Scientist: What is the target, and where is its site?

Colleague: It is a DM2 domain-containing protein from Erythrobacteraceae, possibly one domain of the full protein. The site spans helices and loops, and mixes aromatic, polar and charged side chains.

Scientist: Here is the target sequence: MAGKNNALQKPVNVSSELQAVIGVATATRAQVTSKVWEYIKANGLQDSKDKRQINPDAKLGAVVGKDQLSMFKMTAAVSKHLS

The binder is a nanobody that starts as: EVQLVESGGGLVQPGGSLRLSCTTSTSIFRKLPVGWYRQAPGKQRELVASIFDDGSTDYADSMKGRFTISRDNARNTVFLEMNNLTTEDTAVYYCNAMYLVGGEPVGSYWGQGTQVTVSS

Colleague: Every structure and binding effect we discuss is computed, not measured. Numbering runs sequentially along each chain, with no antibody scheme. The reference is the best design so far, initially this nanobody, which the model cannot place confidently on the target.

Scientist: Round one edits the binder from I to L at position 28 in CDR1 and V to K at position 106 in CDR3. What happens?

Colleague: Neither old residue has contacts we can trust. The variant scores about level with the reference, so both edits are dropped. Neither new side chain touches the target consistently.

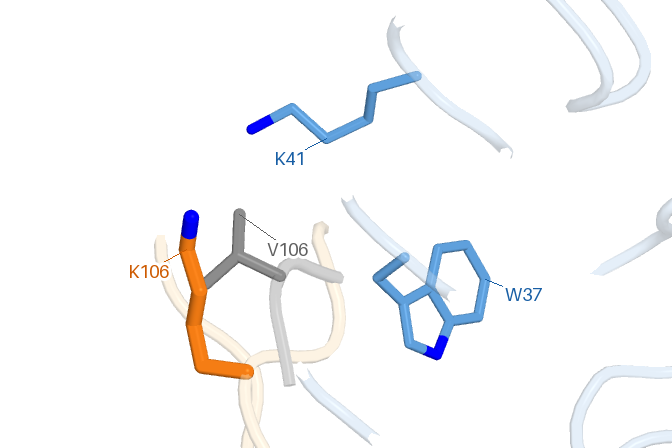
V to K at position 106 near target W37 and K41, with the old side chain gray, the new one orange and target residues blue. Each close-up shows one of several predicted models, with close polar atoms joined by dashes; the discussion ignores those that don't recur across predictions.

Scientist: What about D to E at position 58, in CDR2?

Colleague: D58 has no reliable placement either. The edit brings a predicted gain and enters the reference. E58 hydrogen-bonds to target S70, perhaps because one more methylene lets the same acidic group reach that loop.

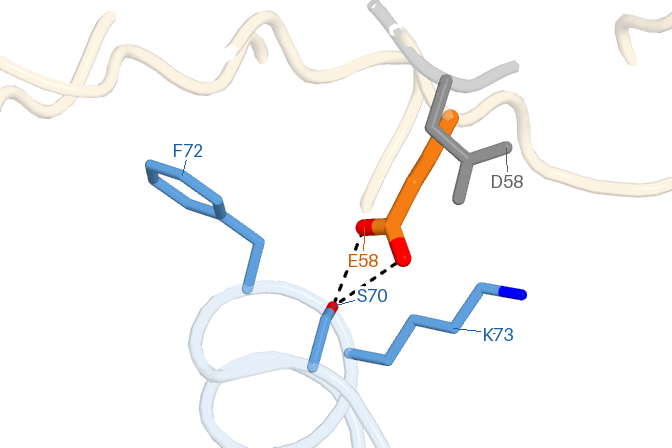
D to E at position 58, with target S70, F72 and K73.

Scientist: And S to T at position 108, in CDR3?

Colleague: S108 only grazes target T33. Predicted binding is essentially unchanged, so serine stays. T108 does rest against T33, but an added methyl group apparently offers too little to matter.

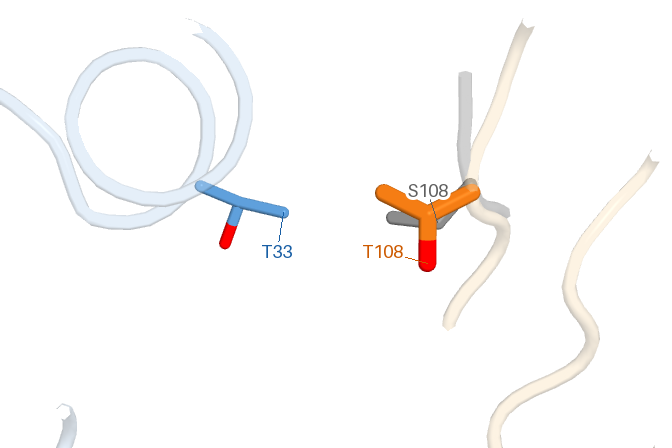
S to T at position 108, beside target T33.

Scientist: Round four pairs E to Y at position 104 with S to F at position 108. How does that fare?

Colleague: In CDR3, E104 forms a salt bridge with target K51, while S108 brushes target T33. The pair scores far above the reference, and both edits are kept. Y104 lies against target W37 and K41 and hydrogen-bonds to the W37 backbone, while F108 covers target T33 and W37.

Elsewhere, binder L100 meets target M71, and binder R45 escapes the like charge of target R29. Binder P105 loses a backbone hydrogen bond to target K41, and binder W110 leaves target L8. Burying the tryptophan with aromatic rings plausibly helps, but this round cannot divide the credit.

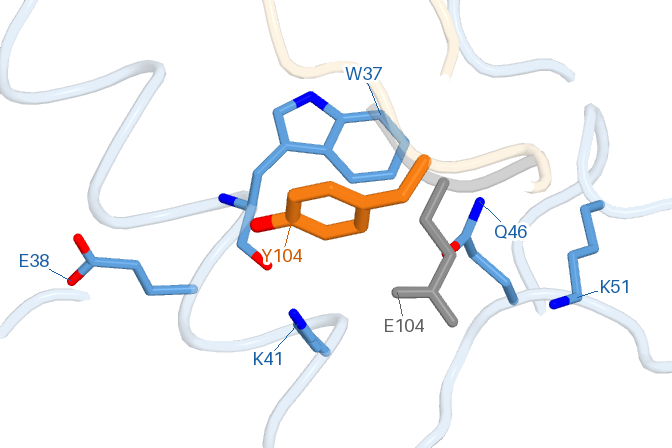
E to Y at position 104, with target W37, E38, K41, Q46 and K51.

Scientist: What follows from F to Y at position 52 together with Y to R at position 104?

Colleague: Binder F52, in CDR2, sits against target R52 and F72, and Y104 engages target W37 and K41. The variant underperforms in silico and is set aside. Y52 adds target M71. R104 keeps K41 and hydrogen-bonds to target Q46, but gives up W37. Binder L100 also leaves M71, while W110 regains target L8. Losing the ring beside W37 may hurt, though either edit could be responsible.

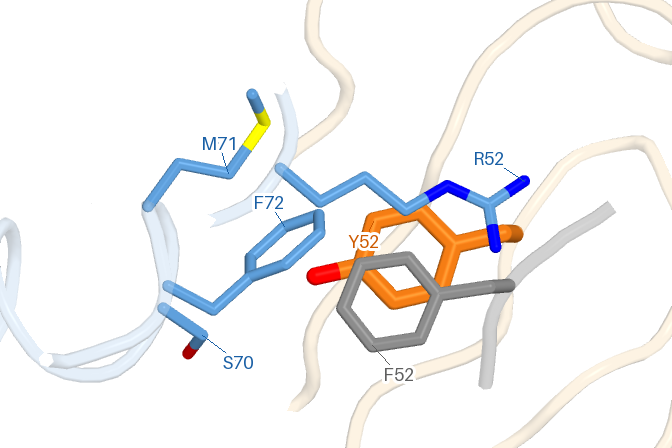
F to Y at position 52, with target R52, S70, M71 and F72.

Scientist: How about P to F at position 105, in CDR3?

Colleague: P105 leans on target W37. The edit is predicted to weaken binding, so proline remains. F105 still touches W37, but binder Y104 loses its packing and hydrogen bond there, and binder G102 loses a backbone hydrogen bond to target K51. Proline's restricted backbone may shape the loop for its neighbours.

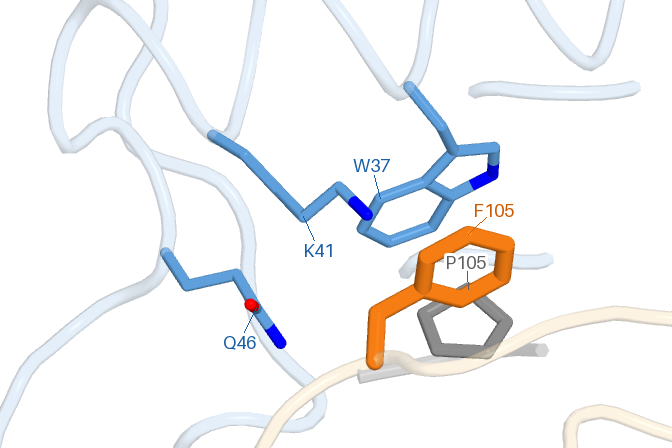
P to F at position 105, near target W37, K41 and Q46.

Scientist: Round seven is D to I at position 53, in CDR2. What comes of it?

Colleague: D53 makes only glancing contact with target R52. By the model, the variant is more likely to bind, and it becomes the reference. I53 has no consistent target partner, so the contacts leave this gain unexplained.

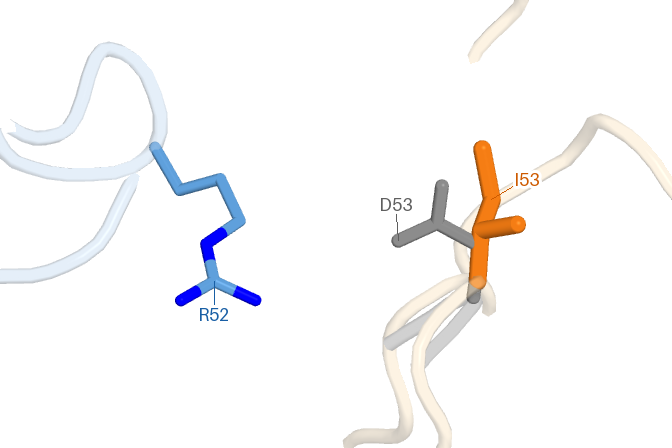
D to I at position 53, beside target R52.

Scientist: And F to L at position 52?

Colleague: Binder F52 now touches target R52, M71 and F72. The result is a large predicted loss, and phenylalanine stays. L52 retains R52 and F72 but misses M71. Leucine is hydrophobic too, yet it probably cannot fill the space as a broad, flat ring does.

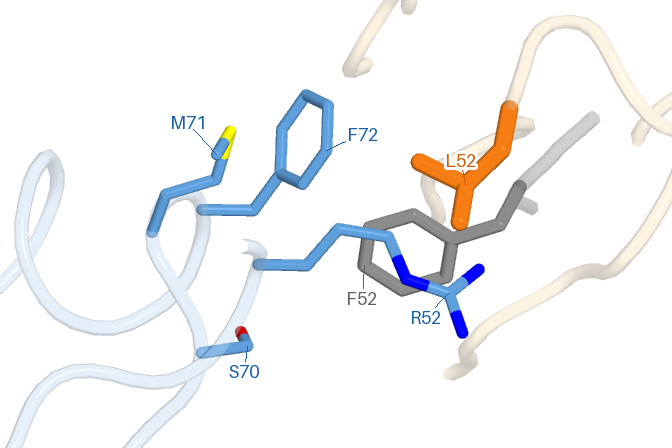
F to L at position 52, with target R52, S70, M71 and F72.

Scientist: What does Y to E at position 104 do?

Colleague: Y104 rests on target W37 and K41, with its hydrogen bond to the W37 backbone. Restoring the original glutamate scores far below the reference and is rejected. E104 merely skims target K41 and Q46. This isolates the tyrosine's contribution: even with lysines nearby, packing seems to count for more here than an opposite charge.

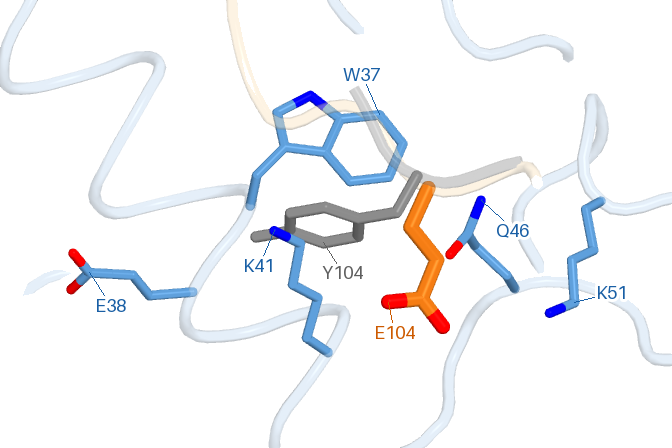
Y to E at position 104, among target W37, E38, K41, Q46 and K51.

Scientist: Round ten makes the edit P to L at position 105. With what result?

Colleague: P105 still sits against target W37. Leucine makes the design less likely to bind, by the model, and is discarded. L105 keeps the W37 contact and binder P33 gains target M71, but Y104 again separates from W37 and binder G102 from target K51. Two hydrophobic replacements causing the same disruption suggest that proline's value lies in loop geometry.

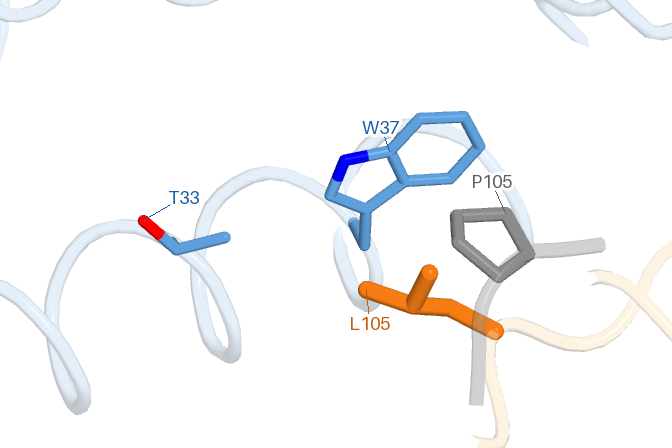
P to L at position 105, near target T33 and W37.

Scientist: What about P to D at position 33, in CDR1?

Colleague: Binder P33 contacts target F72. The variant outperforms the reference in silico and replaces it. D33 nestles against target R52, M71 and F72 and forms a salt bridge with R52. Binder I53 and L100 also close onto that arginine. In exchange, binder D54 loses its salt bridge and S56 its hydrogen bond to R52, and G102 loses its bond to target K51. Pairing the arginine's charge from this position may allow snugger packing around it.

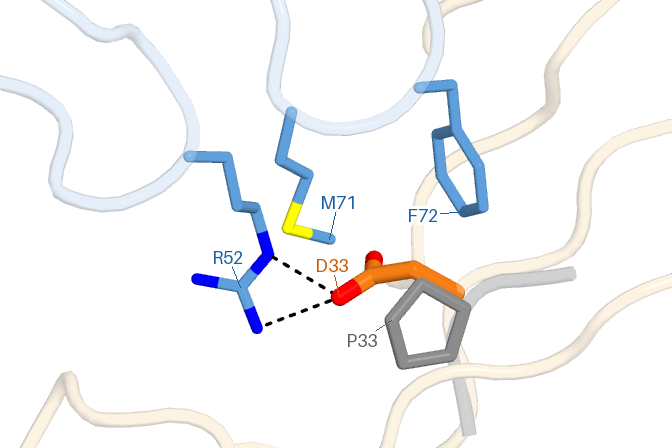
P to D at position 33, with target R52, M71 and F72.

Scientist: How does Y to T at position 104 compare?

Colleague: Y104 holds target W37 and K41 as before. Threonine is predicted to weaken binding greatly and is not kept. T104 touches target K41 and Q46 and hydrogen-bonds to Q46, but misses W37. Binder D33, I53 and L100 lose their packing against target R52, although G102 regains target K51 and P105 meets target M71. These new contacts apparently cannot replace what the ring supports.

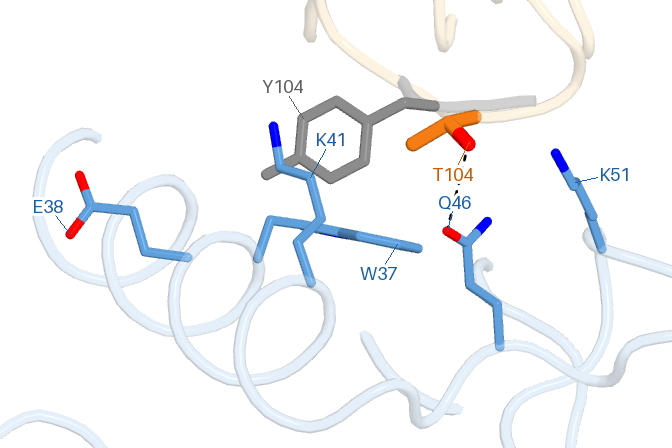
Y to T at position 104, with target W37, E38, K41, Q46 and K51.

Scientist: And Y to N at position 104?

Colleague: Tyrosine begins with the same hold on target W37 and K41. Asparagine gives a predicted loss, so the reference stands. N104 hardly reaches K41, and is probably too short and polar to cover the tryptophan. The contacts do not explain why it costs less than threonine.

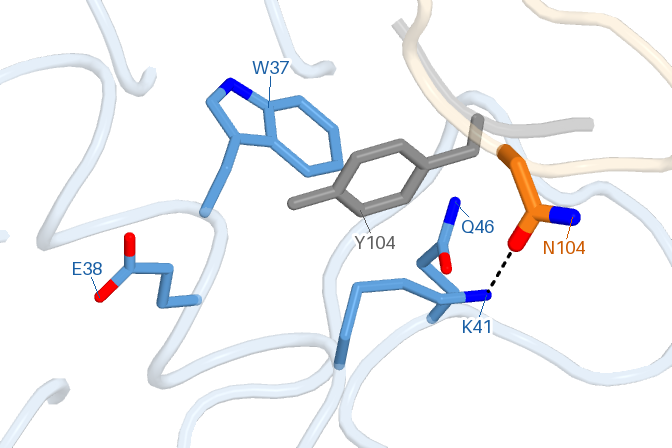
Y to N at position 104, near target W37, E38, K41 and Q46.

Scientist: Round fourteen applies F to L at position 52, now alongside binder D33. What happens?

Colleague: Here F52 lies against target R52 and F72. The variant underperforms badly in silico and is dropped. L52 keeps only R52, and binder I53 loses its contact with that arginine. Leucine sheds a hydrophobic partner in both backgrounds, which supports the need for a larger side chain.

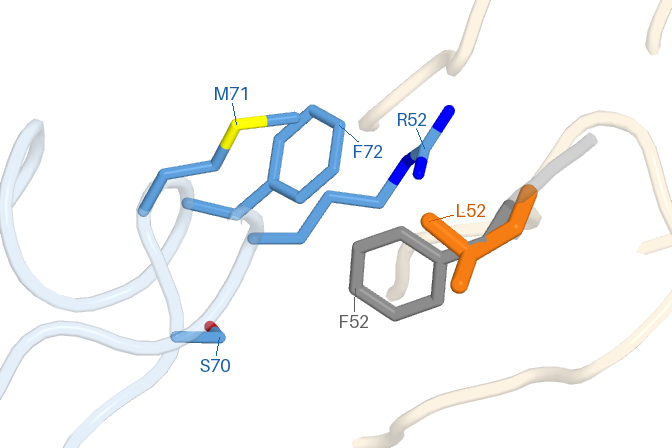
F to L at position 52, among target R52, S70, M71 and F72.

Scientist: What about Y to Q at position 109, in CDR3?

Colleague: Y109 has no lasting contact with the target. The edit scores far below the reference, so tyrosine stays. Q109 finds no partner either, but binder F108 comes away from target T33 and W37, and Y104 loses its hydrogen bond. Y109 may brace the loop so that other residues can reach the target.

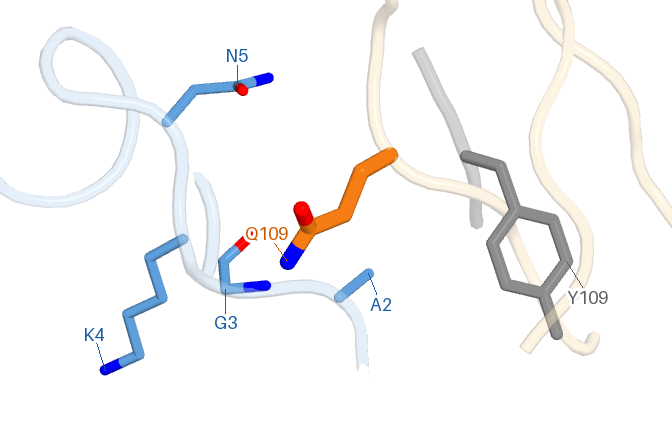
Y to Q at position 109, with target A2, G3, K4 and N5.

Scientist: And Y to F at position 104?

Colleague: Y104 contacts target W37 and K41 and bonds to the W37 backbone. The two designs perform about equally in silico, and the reference keeps tyrosine. F104 preserves the packing without the hydrogen bond. Taken with the other replacements here, that points to the aromatic ring as the useful feature, with the hydroxyl adding little.

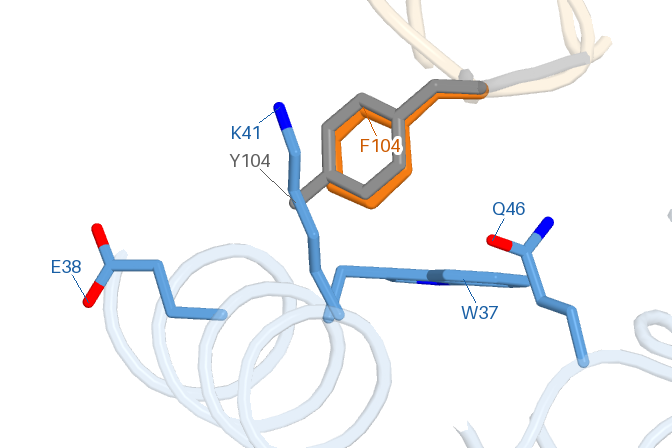
Y to F at position 104, near target W37, E38, K41 and Q46.

Scientist: Round seventeen is G to D at position 35, in CDR1. How does it fare?

Colleague: G35 lies just within reach of target F72. The variant is far less likely to bind, by the model, and is discarded. It can no longer be positioned reliably, so its contacts are unknown. A charged side chain may be hard to fit and costly to bury beside F72.

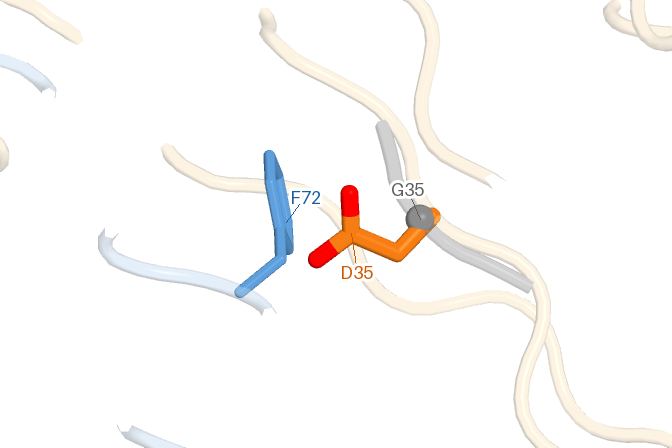
G to D at position 35 beside target F72, with the variant laid onto the reference's pose.

Scientist: What does V to M at position 34 do?

Colleague: V34, also in CDR1, lightly brushes target F72. There is no clear predicted gain or loss, so valine remains. M34 touches F72 just as faintly, suggesting that its extra length is not directed into the interface.

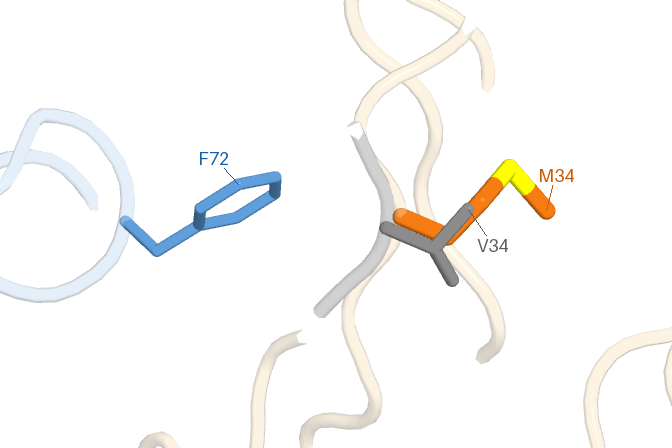
V to M at position 34, beside target F72.

Scientist: And L to G at position 100, in CDR3?

Colleague: L100 presses against target R52 and M71. A large predicted loss follows, and leucine is retained. G100 has no stable target contact. Binder D33 and I53 also let go of R52, salt bridge included, while binder D54 and S56 return to it and W110 touches target L8. Leucine probably both covers M71 and helps hold the arginine beside D33.

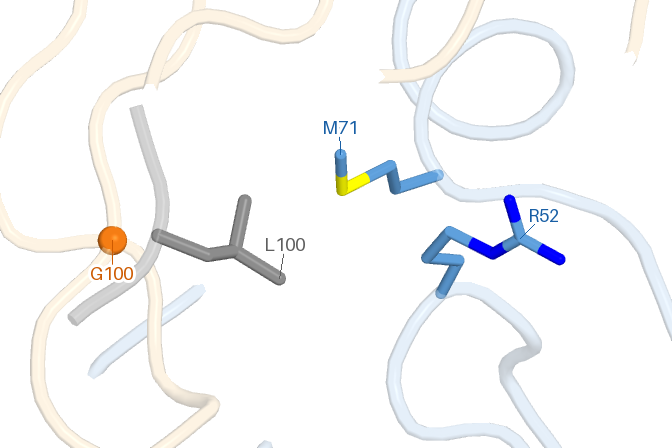
L to G at position 100, with target R52 and M71.

Scientist: Which design is best overall?

Colleague: It is the reference from round eleven: EVQLVESGGGLVQPGGSLRLSCTTSTSIFRKLDVGWYRQAPGKQRELVASIFIDGSTEYADSMKGRFTISRDNARNTVFLEMNNLTTEDTAVYYCNAMYLVGGYPVGFYWGQGTQVTVSS

It carries P to D at position 33, D to I at position 53, D to E at position 58, E to Y at position 104 and S to F at position 108. It scores far above the start, with a confidently predicted interface.

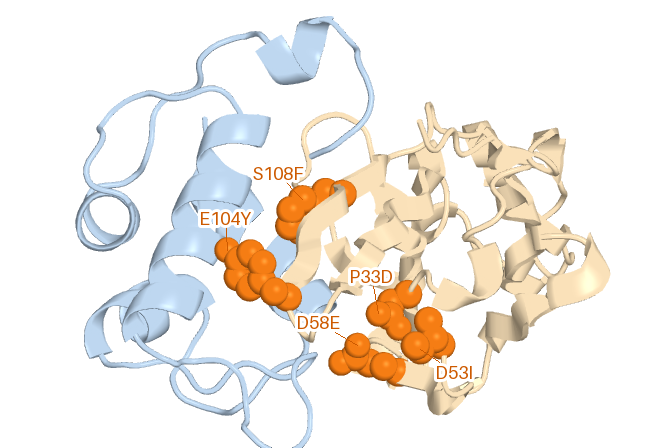
The final complex, with the target pale blue, the binder pale orange and side chains that differ from the start as orange spheres.

Scientist: So what does this target want from a binder?

Colleague: The predictions favor covering two hydrophobic patches. Around target M71, F72 and the adjacent R52, they favor a binder with an aromatic ring at 52, leucine's bulk at 100, isoleucine over aspartate at 53, and aspartate at 33 to pair with the arginine. At the rim, glutamate at 58 bonds to target S70 and forms a salt bridge with target K73. Binder Y37, L47, S50 and M98 also surround F72, and binder Q44 meets target K80, though no round tests them.

Around target W37, the predictions favor tyrosine or phenylalanine at binder position 104, with proline at 105 and tyrosine at 109 apparently supporting the loop. Phenylalanine at 108 extends that patch to target T33, although its separate contribution is unknown.

By the model, the binder edits to avoid are removing the ring at 52 or 104, stripping the side chain from 100, putting aspartate in place of glycine at 35, and disturbing the loop's likely supports, even one that makes no direct contact with the target.